Scientist: The target is exodeoxyribonuclease III, a DNA repair enzyme, from Actinomycetota. The site spans strands and neighbouring helices and loops, and the binder is a nanobody, numbered sequentially rather than by an antibody scheme.

Target sequence: MRLATWNVNSLKVRQERVEEWLAQVEPDIVCLQETKLADAAWPAMSFSALGYDSVHHGQGQWNGVAILSKVGLDDPVANFADGGEPDVDARVVAATCGGIRVTSVYVPNGRALDHEHYQYKLQWLDRLAGQLSDSGSADDPMVIAGDFNIAPYDDDVYDPGKFVDATHTSEPERQRITAFGDWGLHDLVRDHVGTGNVYSWWDYRRGDFHEGRGMRIDLVLATLPVAERVEWAIIDRNARKGKLPSDHAPVVVDLRD

Starting nanobody: EVQLVESGGGVVQPGGSLRLSCAASGFTLGDYAMYWYRQAAGIERELIAAIGTGNSTFYVDSVKGRFTISRDNSENTMYLQMNSLRAEDTGLYYCARVAKRRDIAVDPNDSSSWGQGTLVTVSS

Co-folded model of the target and the binder:
């Protein structure tokens, strides 16, 4: 069973690229972020023609998350389901796929440490953690995958000295990733990559992709019942080659059946 | 002491073939996910192929159908068979392992290992 996550930075722009990638990599489960589509515009039929059931939670030109599956897609839930008010942004969707509870996330960017969006990011992460602990157990097969907009460790950025007092690398943000780990989620790519300099995002500025000036901010976090099944984990940097790529690369994990 | 030694690189013409080897010592190769990376001058190392403990494989699109990753656990050695070589395949080829997944509490960086690399030059 192959699981992937990919921030596509507009599905409208990247749909053909995504479909070609699906044919090449043949994932069973895919989490998408930044679809930038309203739900009414979600191209469910195009993915169904490729053998994928899907669920989407979108709001138009901003945000948007989805799950695609060839291995069943049951009990879909859009937005938070903790009894509180829905988040105003379409940033989380969950479904059961192949016996795994899968959650696709697009964590708030945070913008800057002194921006209100940074406090929203921290509160959003705390809300996700609360929902996780109230509705699940670390003994259950669960995956939370997507764009966390956090580089968990200094070797997840190309030059840590350039990120002092920056979003994505701040201690409060990293503490939330640590809290997911303390609850029982394992960083599958970190566990299987080992050394630093493996990134999932590069700025569009000329030279950053080619010079390796990136960050690892796209994560696959999983409970032990899933983490024990991992055969390999990679970041598919080659998915950024060619015309009009996303600024993110897909993350792919292969699981024993 | 964990060691990886790559070999089998050389100079070949476009369309030629090479077989790279990655000899492992200090650990059981079959217990780990194993990877081939390549590095062209001035570029970060890029993944080209992976093989899991159950022999599940992955290939990046640029080598899929041309390259084959395999291993022989009795020889504690991984291989990369490279066919239909192209000029863009020129580079330094590294094998790598990562920490055993079940040892997640162990520092992944301490468990990671790279070889010294073997040079492949494809030129007419």
């Amino acid at each position: 069973m192959r699981l992937a996550t990919w921030n596509v930075n507009s599905l409208k722009v990247r749909q053909e690229r995504v479909e070609e990638w699906l044919a090449q990599v043949e994932p069973d489960i895919v989490c998408l972020q930044e679809t930038k589509l309203a739900d009414a515009a979600w191209p469910a039929m195009s993915f169904s023609a490729l053998g994928y059931d899907s669920v989407h939670h979108g709001q138009g030109q901003w945000n948007g998350v989805a799950i695609l599956s060839k291995v069943g897609l049951d009990d879909p839930v859009a937005n938070f389901a903790d009894g509180g008010e829905p988040d105003v942004d379409a940033r989380v969707v969950a479904a059961t796929c192949g016996g795994i509870r899968v959650t696709s996330v697009y964590v708030p960017n945070g913008r800057a440490l002194d921006h209100e969006h940074y406090q929203y990011k921290l509160q959003w992460l705390d809300r996700l953690a609360g929902q996780l602990s109230d509705s699940g157990s670390a003994d259950d097969p669960m995956v939370i995958a997507g764009d966390f907009n956090i580089a968990p460790y200094d070797d997840d950025v190309y030059d840590p000295g350039k990120f002092v007092d920056a979003t994505h690398t701040s201690e409060p943000e990293r503490q939330r990733i640590t809290a997911f780990g303390d609850w029982g989620l394992h960083d599958l790519v970190r566990d299987h990559v080992g050394t630093g300099n493996v990134y999932s995002w590069w700025d569009y500025r000329r030279g950053d992709f080619h010079e390796g000036r990136g960050m690892r901010i796209d994560l696959v976090l999983a409970t032990l019942p899933v983490a024990e099944r991992v055969e390999w984990a990679i970041i598919d940097r080659n998915a950024r080659k060619g015309k009009l790529p996303s600024d993110h690369a897909p993350v792919v994990v292969d699981l024993r059946d | 002491e964990v060691q990886l030694v790559e070999s089998g690189g050389g100079v070949v013409q476009p369309g030629g073939s090479l077989r790279l080897s990655c000899a492992a010592s200090g650990f059981t190769l079959g217990d780990y996910a194993m990877y081939w990376y390549r590095q062209a001058a001035g570029i970060e190392r890029e993944l080209i192929a992976a093989i899991g403990t159950g022999n599940s494989t992955f290939y990046v699109d640029s080598v899929k159908g041309r390259f084959t990753i395999s291993r022989d656990n009795s020889e504690n050695t991984m291989y990369l068979q490279m066919n239909s070589l192209r000029a863009e395949d020129t580079g330094l080829y590294y094998c790598a392992r990562v920490a055993k997944r079940r040892d997640i509490a162990v520092d992944p960086n301490d468990s990671s290992s790279w070889g010294q690399g073997t040079l492949v030059t494809v030129s007419s």

Colleague: All structures and outcomes here are computed predictions, untested by experiment. Each nanobody variant is compared with the baseline, the best design so far.

Scientist: In CDR2, Gly54 hydrogen-bonds through its backbone to target Glu231, while Ser56 bonds to target Trp232 and Asp254. Does Gly54Arg/Ser56Met leave binding unchanged?

Colleague: No, predicted binding falls sharply, so the start remains the baseline. No reliable pose emerges. Methionine lacks serine's hydroxyl, and either long side chain may crowd the target strand.

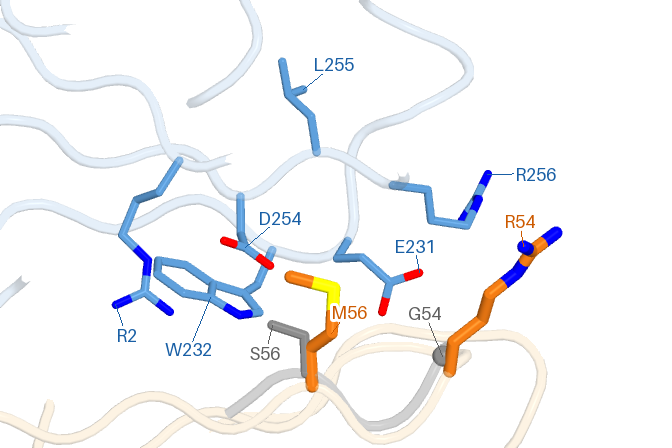
Gly54Arg/Ser56Met overlaid on the starting pose near target Glu231, Trp232 and Asp254, with old side chains gray, new ones orange and target residues blue. Each close-up shows one of several predicted models, with close polar atoms joined by dashes; the text follows the consensus of the predictions, so the two can differ.

Scientist: Val98 in CDR3 rests against target His192 and Val193. Does the Val98Ile variant bind less well than the baseline?

Colleague: No, about as well in the model, and valine stays. Isoleucine meets the same two residues, so its extra carbon apparently adds little.

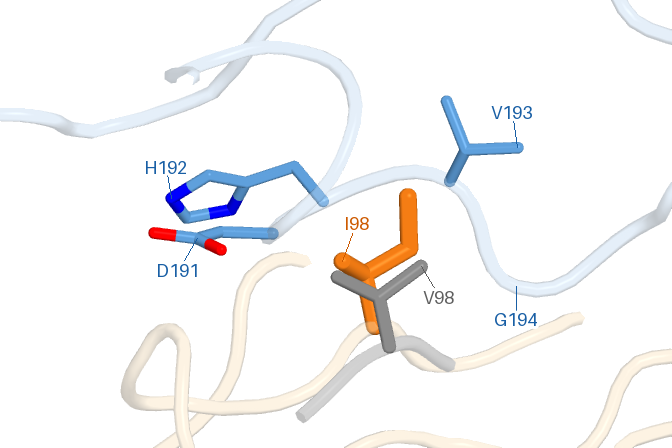
Val98Ile beside target His192 and Val193.

Scientist: Tyr35 in CDR1 lies against target Trp232 and Ile234 and bonds to the Ala233 backbone. Pro108 in CDR3 has no lasting contact. Does Tyr35Met/Pro108Gln tend to improve or spoil binding?

Colleague: It tends to improve predicted binding and becomes the baseline. Met35 only grazes those three residues, and Gln108 stays free. Binder Phe58 gains contact with target Asp236, but other packing is lost, so the contacts don't readily explain the gain.

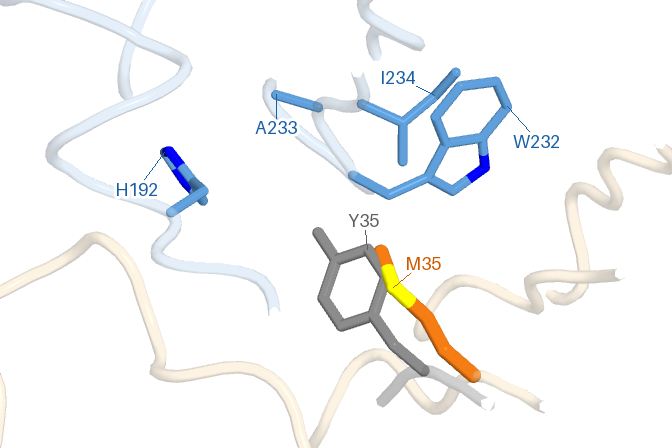
Tyr35Met beside target Trp232, Ala233 and Ile234.

Scientist: Lys100 in CDR3 just brushes target Asp191. Does Lys100Trp leave binding unchanged?

Colleague: No, computed binding goes down, and lysine stays. Tryptophan settles against target Asp191 and His192, while binder Arg101 loses its His192 contact. That loss, or removing a positive charge near aspartate, may outweigh the new packing.

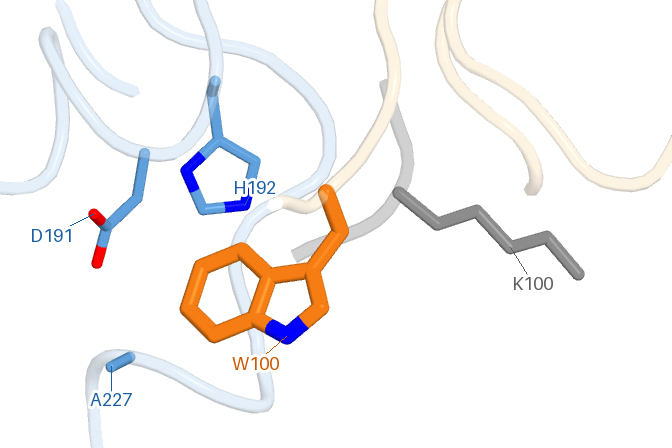
Lys100Trp near target Asp191, His192 and Ala227.

Scientist: Gly54 bonds to target Glu231, Phe58 in CDR2 covers target Val25, Trp232, Ile234 and Asp236, and Arg97 in CDR3 has no stable partner. Does Gly54Arg/Phe58Pro/Arg97Gly bind less well?

Colleague: Yes, far less well by prediction, and it is dropped. There is no dependable pose to inspect. Proline removes an aromatic ring from a hydrophobic patch and may distort the backbone, though the other substitutions could contribute.

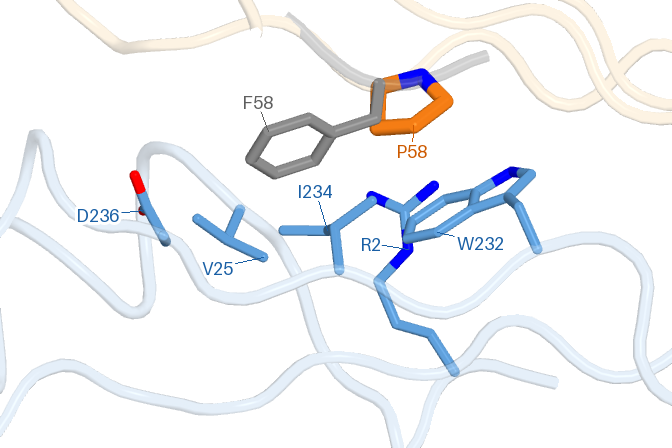
Phe58Pro overlaid on the baseline pose near target Val25, Trp232 and Ile234.

Scientist: Met35 grazes the target strand around Ala233, Ala99 in CDR3 grazes target His192 and Val193, and Lys100 brushes target Asp191. Does Met35Tyr/Ala99Arg/Lys100Trp tend to improve or spoil binding?

Colleague: It tends to spoil modelled binding, so the baseline holds. All three new residues form hydrogen bonds, but Arg99 sits close to target Arg190. Repulsion there, plus lost packing from binder Phe58, Lys64 and Arg101, may outweigh those bonds.

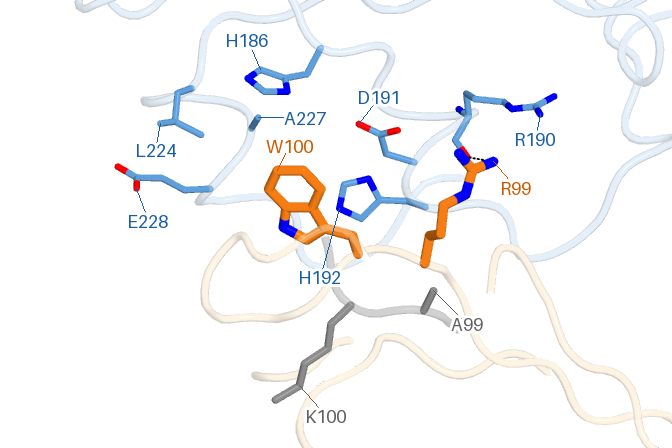
Ala99Arg/Lys100Trp near target Arg190, Asp191 and His192.

Scientist: In CDR3, Ile104 scarcely reaches target His186, and Val106 has no regular contact. Does Ile104Phe/Val106Ile leave binding unchanged?

Colleague: Yes, essentially unchanged in the prediction, and neither is kept. Neither new side chain engages the target consistently, which probably explains it.

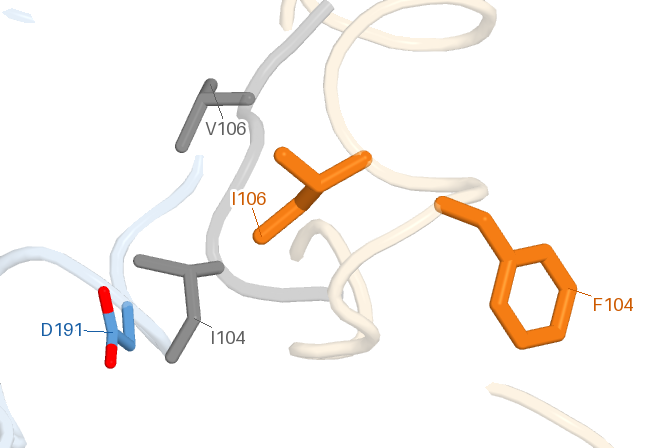
Ile104Phe/Val106Ile with target Asp191, the baseline overlaid on the variant's pose.

Scientist: In CDR2, Gly52 lightly touches target Glu231 and Trp232, and Ser56 bonds to target Asp254. Does Gly52Val/Ser56Phe bind less well?

Colleague: Yes, it is predicted to bind far less well and is discarded. No convincing pose is found. The loop probably lies too close to the target for this much bulk, and phenylalanine cannot replace serine's bond.

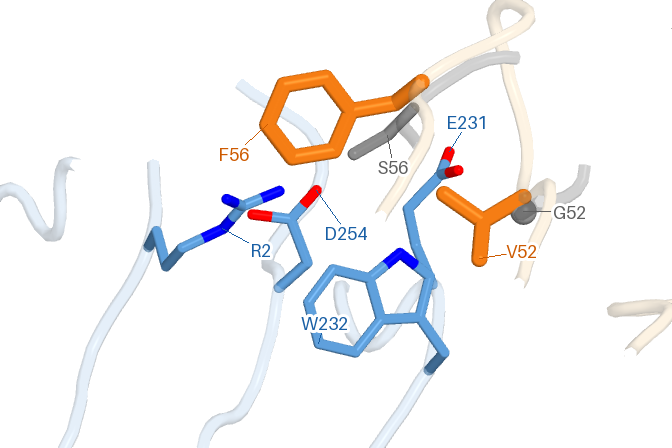
Gly52Val/Ser56Phe overlaid on the baseline pose near target Glu231, Trp232 and Asp254.

Scientist: Ala96, at the base of CDR3, makes no persistent contact. Does Ala96Leu tend to improve or spoil binding?

Colleague: It tends to improve computed binding and is carried forward. Leucine only skims target Gly194, hardly enough to explain the gain. It might help support the loop.

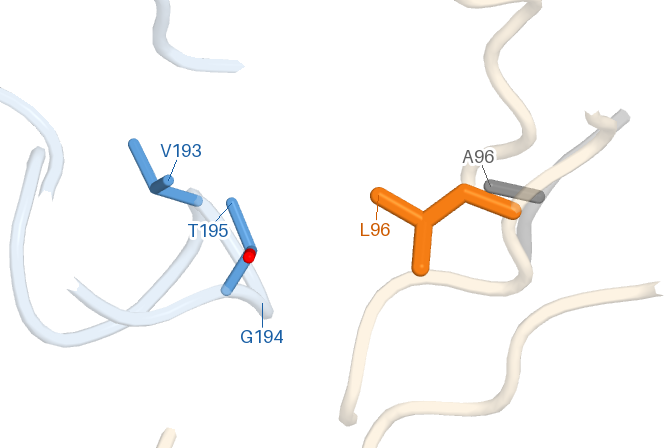
Ala96Leu near target Val193, Gly194 and Thr195.

Scientist: In CDR2, Thr53 bonds to target Glu231 through backbone and side chain, and Asn55 grazes the same glutamate. Leu96 skims target Gly194. Does Thr53Ile/Asn55Thr/Leu96Arg leave binding unchanged?

Colleague: No, predicted binding goes down, and the baseline stands. Ile53 keeps only the backbone bond, Thr55 loses touch, and binder Ser56 loses its backbone bond to target Trp232. Arg96 bonds to the target Val193 backbone, but that apparently fails to offset a thinner CDR2 network.

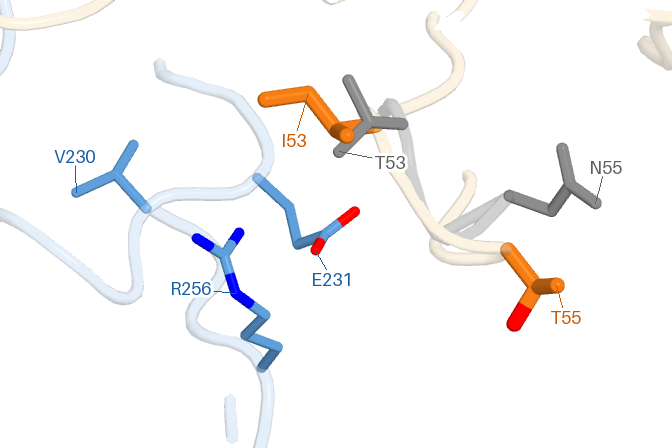
Thr53Ile/Asn55Thr near target Glu231 and Arg256.

Scientist: Thr57 in CDR2 bonds through its backbone to target Arg2, and Phe58 covers the patch around target Trp232. Does Thr57Met/Phe58Val bind less well?

Colleague: Yes, far less well in the model, so neither is retained. The pose is unresolved. Valine is probably too short to span the patch, although methionine's effect cannot be separated.

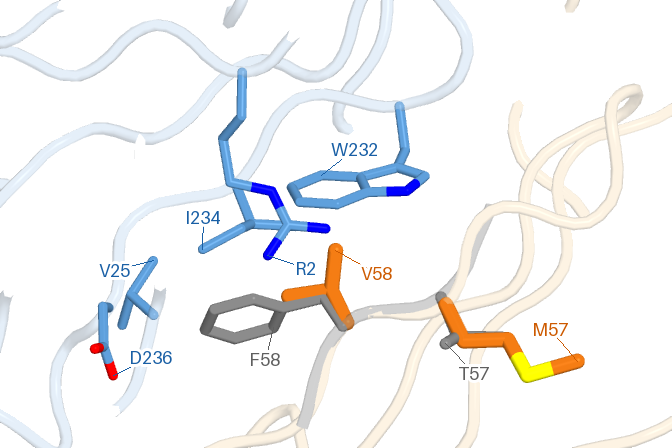
Thr57Met/Phe58Val overlaid on the baseline pose near target Arg2, Val25, Trp232 and Ile234.

Scientist: Met35 now rests on target Ile234, and Val98 on target His192 and Val193. Asp103 in CDR3 lies near the like-charged target Asp191. Does Met35Tyr/Val98Tyr/Asp103Lys tend to improve or spoil binding?

Colleague: It tends to spoil predicted binding and is set aside. Tyr35 regains its bond to target Ala233, Tyr98 keeps valine's partners, and Lys103 finds none. Binder Phe58 loses target Asp236, but the contacts offer no clear cause.

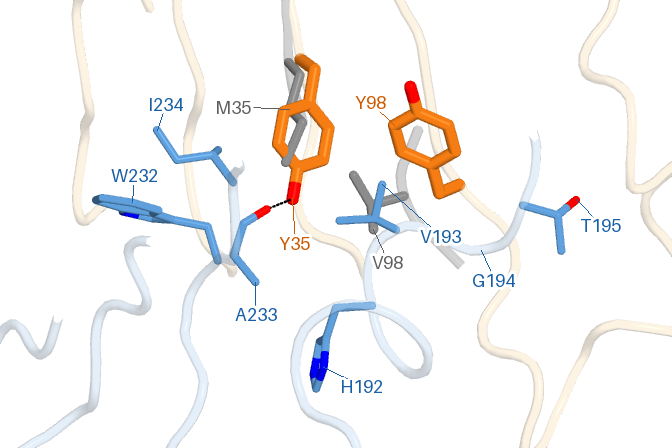
Met35Tyr/Val98Tyr near target His192, Val193, Ala233 and Ile234.

Scientist: Thr57 bonds to target Arg2, Leu96 skims target Gly194, and Ser112 in CDR3 bonds to that glycine's backbone. Does Thr57Val/Leu96Tyr/Ser112Leu leave binding unchanged?

Colleague: No, modelled binding goes down, leaving the baseline in place. Val57 preserves the backbone bond, and Tyr96 bonds to target Gly194 while Leu112 lets go. Tyrosine may be a poor replacement for serine's contact, but no substitution is isolated.

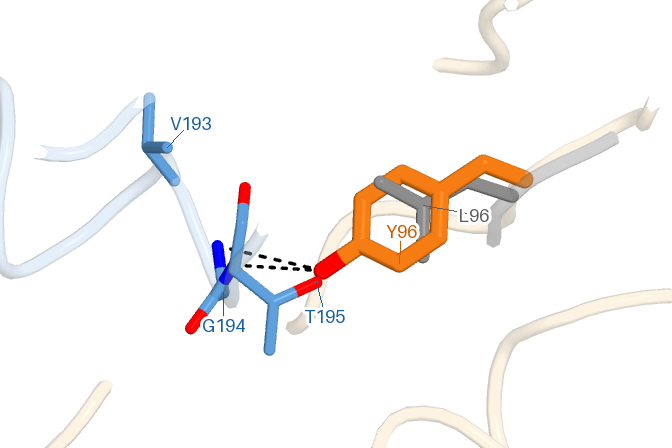
Leu96Tyr near target Val193, Gly194 and Thr195.

Scientist: Met35 touches target Ile234, Gly54 bonds to target Glu231, and Lys100 brushes target Asp191. Does Met35Tyr/Gly54Ser/Lys100Trp bind less well?

Colleague: No, it is predicted to bind better and becomes the baseline. Ser54 adds a side-chain bond to target Glu231. Tyr35 bonds to target Ala233 and packs more broadly, and Trp100 lies against target Asp191, His192 and Ala227. Serine is a plausible contributor, since the other two appear in losing variants, but the combination or the presence of Leu96 could also matter.

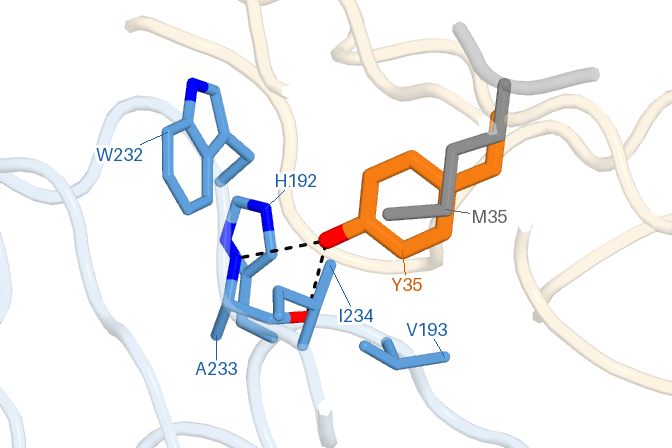
Met35Tyr near target Val193, Trp232, Ala233 and Ile234.

Scientist: Leu96 grazes target Val193 and Thr195, Ala99 pairs backbones with target His192 and Val193, and Gln108 is free. Does Leu96Gly/Ala99Arg/Gln108Pro tend to improve or spoil binding?

Colleague: It tends to improve computed binding and is kept. The pose shifts, with Gly96 just reaching target Thr195 and Pro108 still free. Arg99 bonds to the backbone of target Val193 and Thr195 and lies along Thr195 and Val198. Perhaps glycine permits a placement that spares arginine its earlier repulsion from target Arg190.

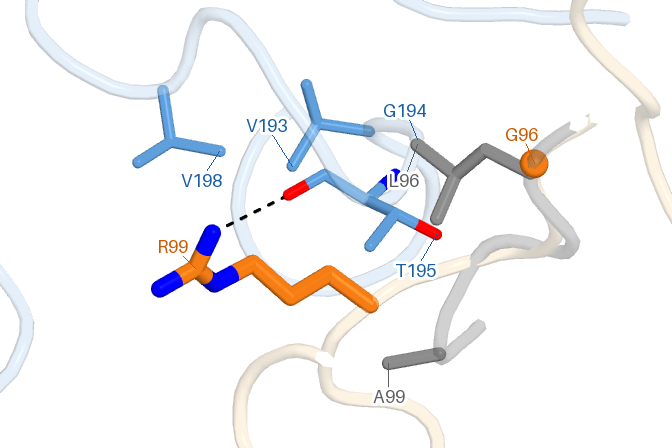
Leu96Gly/Ala99Arg near target Val193, Thr195 and Val198, with the previous baseline overlaid on the new pose.

Scientist: Which design is best overall?

Colleague: That last variant, predicted to bind far better than the start, with a confidently modelled interface. Its net substitutions are Gly54Ser/Ala96Gly/Ala99Arg/Lys100Trp.

Final sequence: EVQLVESGGGVVQPGGSLRLSCAASGFTLGDYAMYWYRQAAGIERELIAAIGTSNSTFYVDSVKGRFTISRDNSENTMYLQMNSLRAEDTGLYYCGRVRWRRDIAVDPNDSSSWGQGTLVTVSS

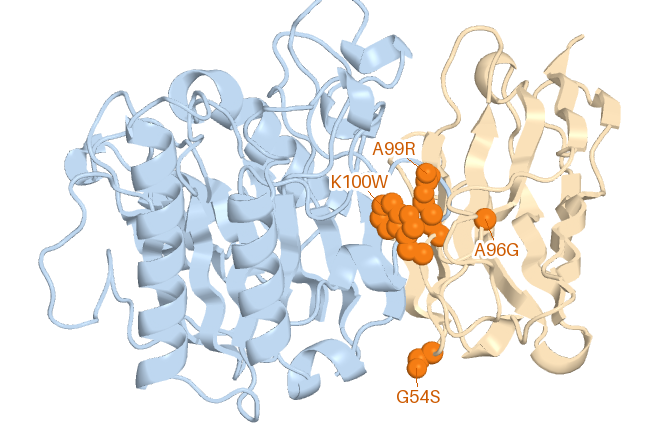
The final complex, with the target pale blue, the binder pale orange and side chains differing from the start as orange spheres.

Scientist: What does this target want from a binder?

Colleague: The predictions favor small hydroxyl-bearing residues in CDR2: Thr53 and Ser54 for target Glu231, and Ser56 for target Trp232 and Asp254. They favor aromatic Phe58 over target Val25, Trp232 and Ile234, while binder position 35 takes tyrosine or methionine depending on context. Framework Glu44 and Glu46, never varied, supply salt bridges to the target's Arg237 and Lys241 patch.

In CDR3, they favor Val98 or a similar side chain against target His192, and Arg99 and Trp100 in combination with Gly96. In that setting Trp100 reaches target Asp155, Arg190, Val193 and Val198, although Lys100Trp alone lowers predicted binding on an earlier baseline.

They argue against adding bulk around binder positions 52, 54 and 56 or removing the ring at 58. Every steep predicted loss includes one of those changes, though always in a variant with several substitutions.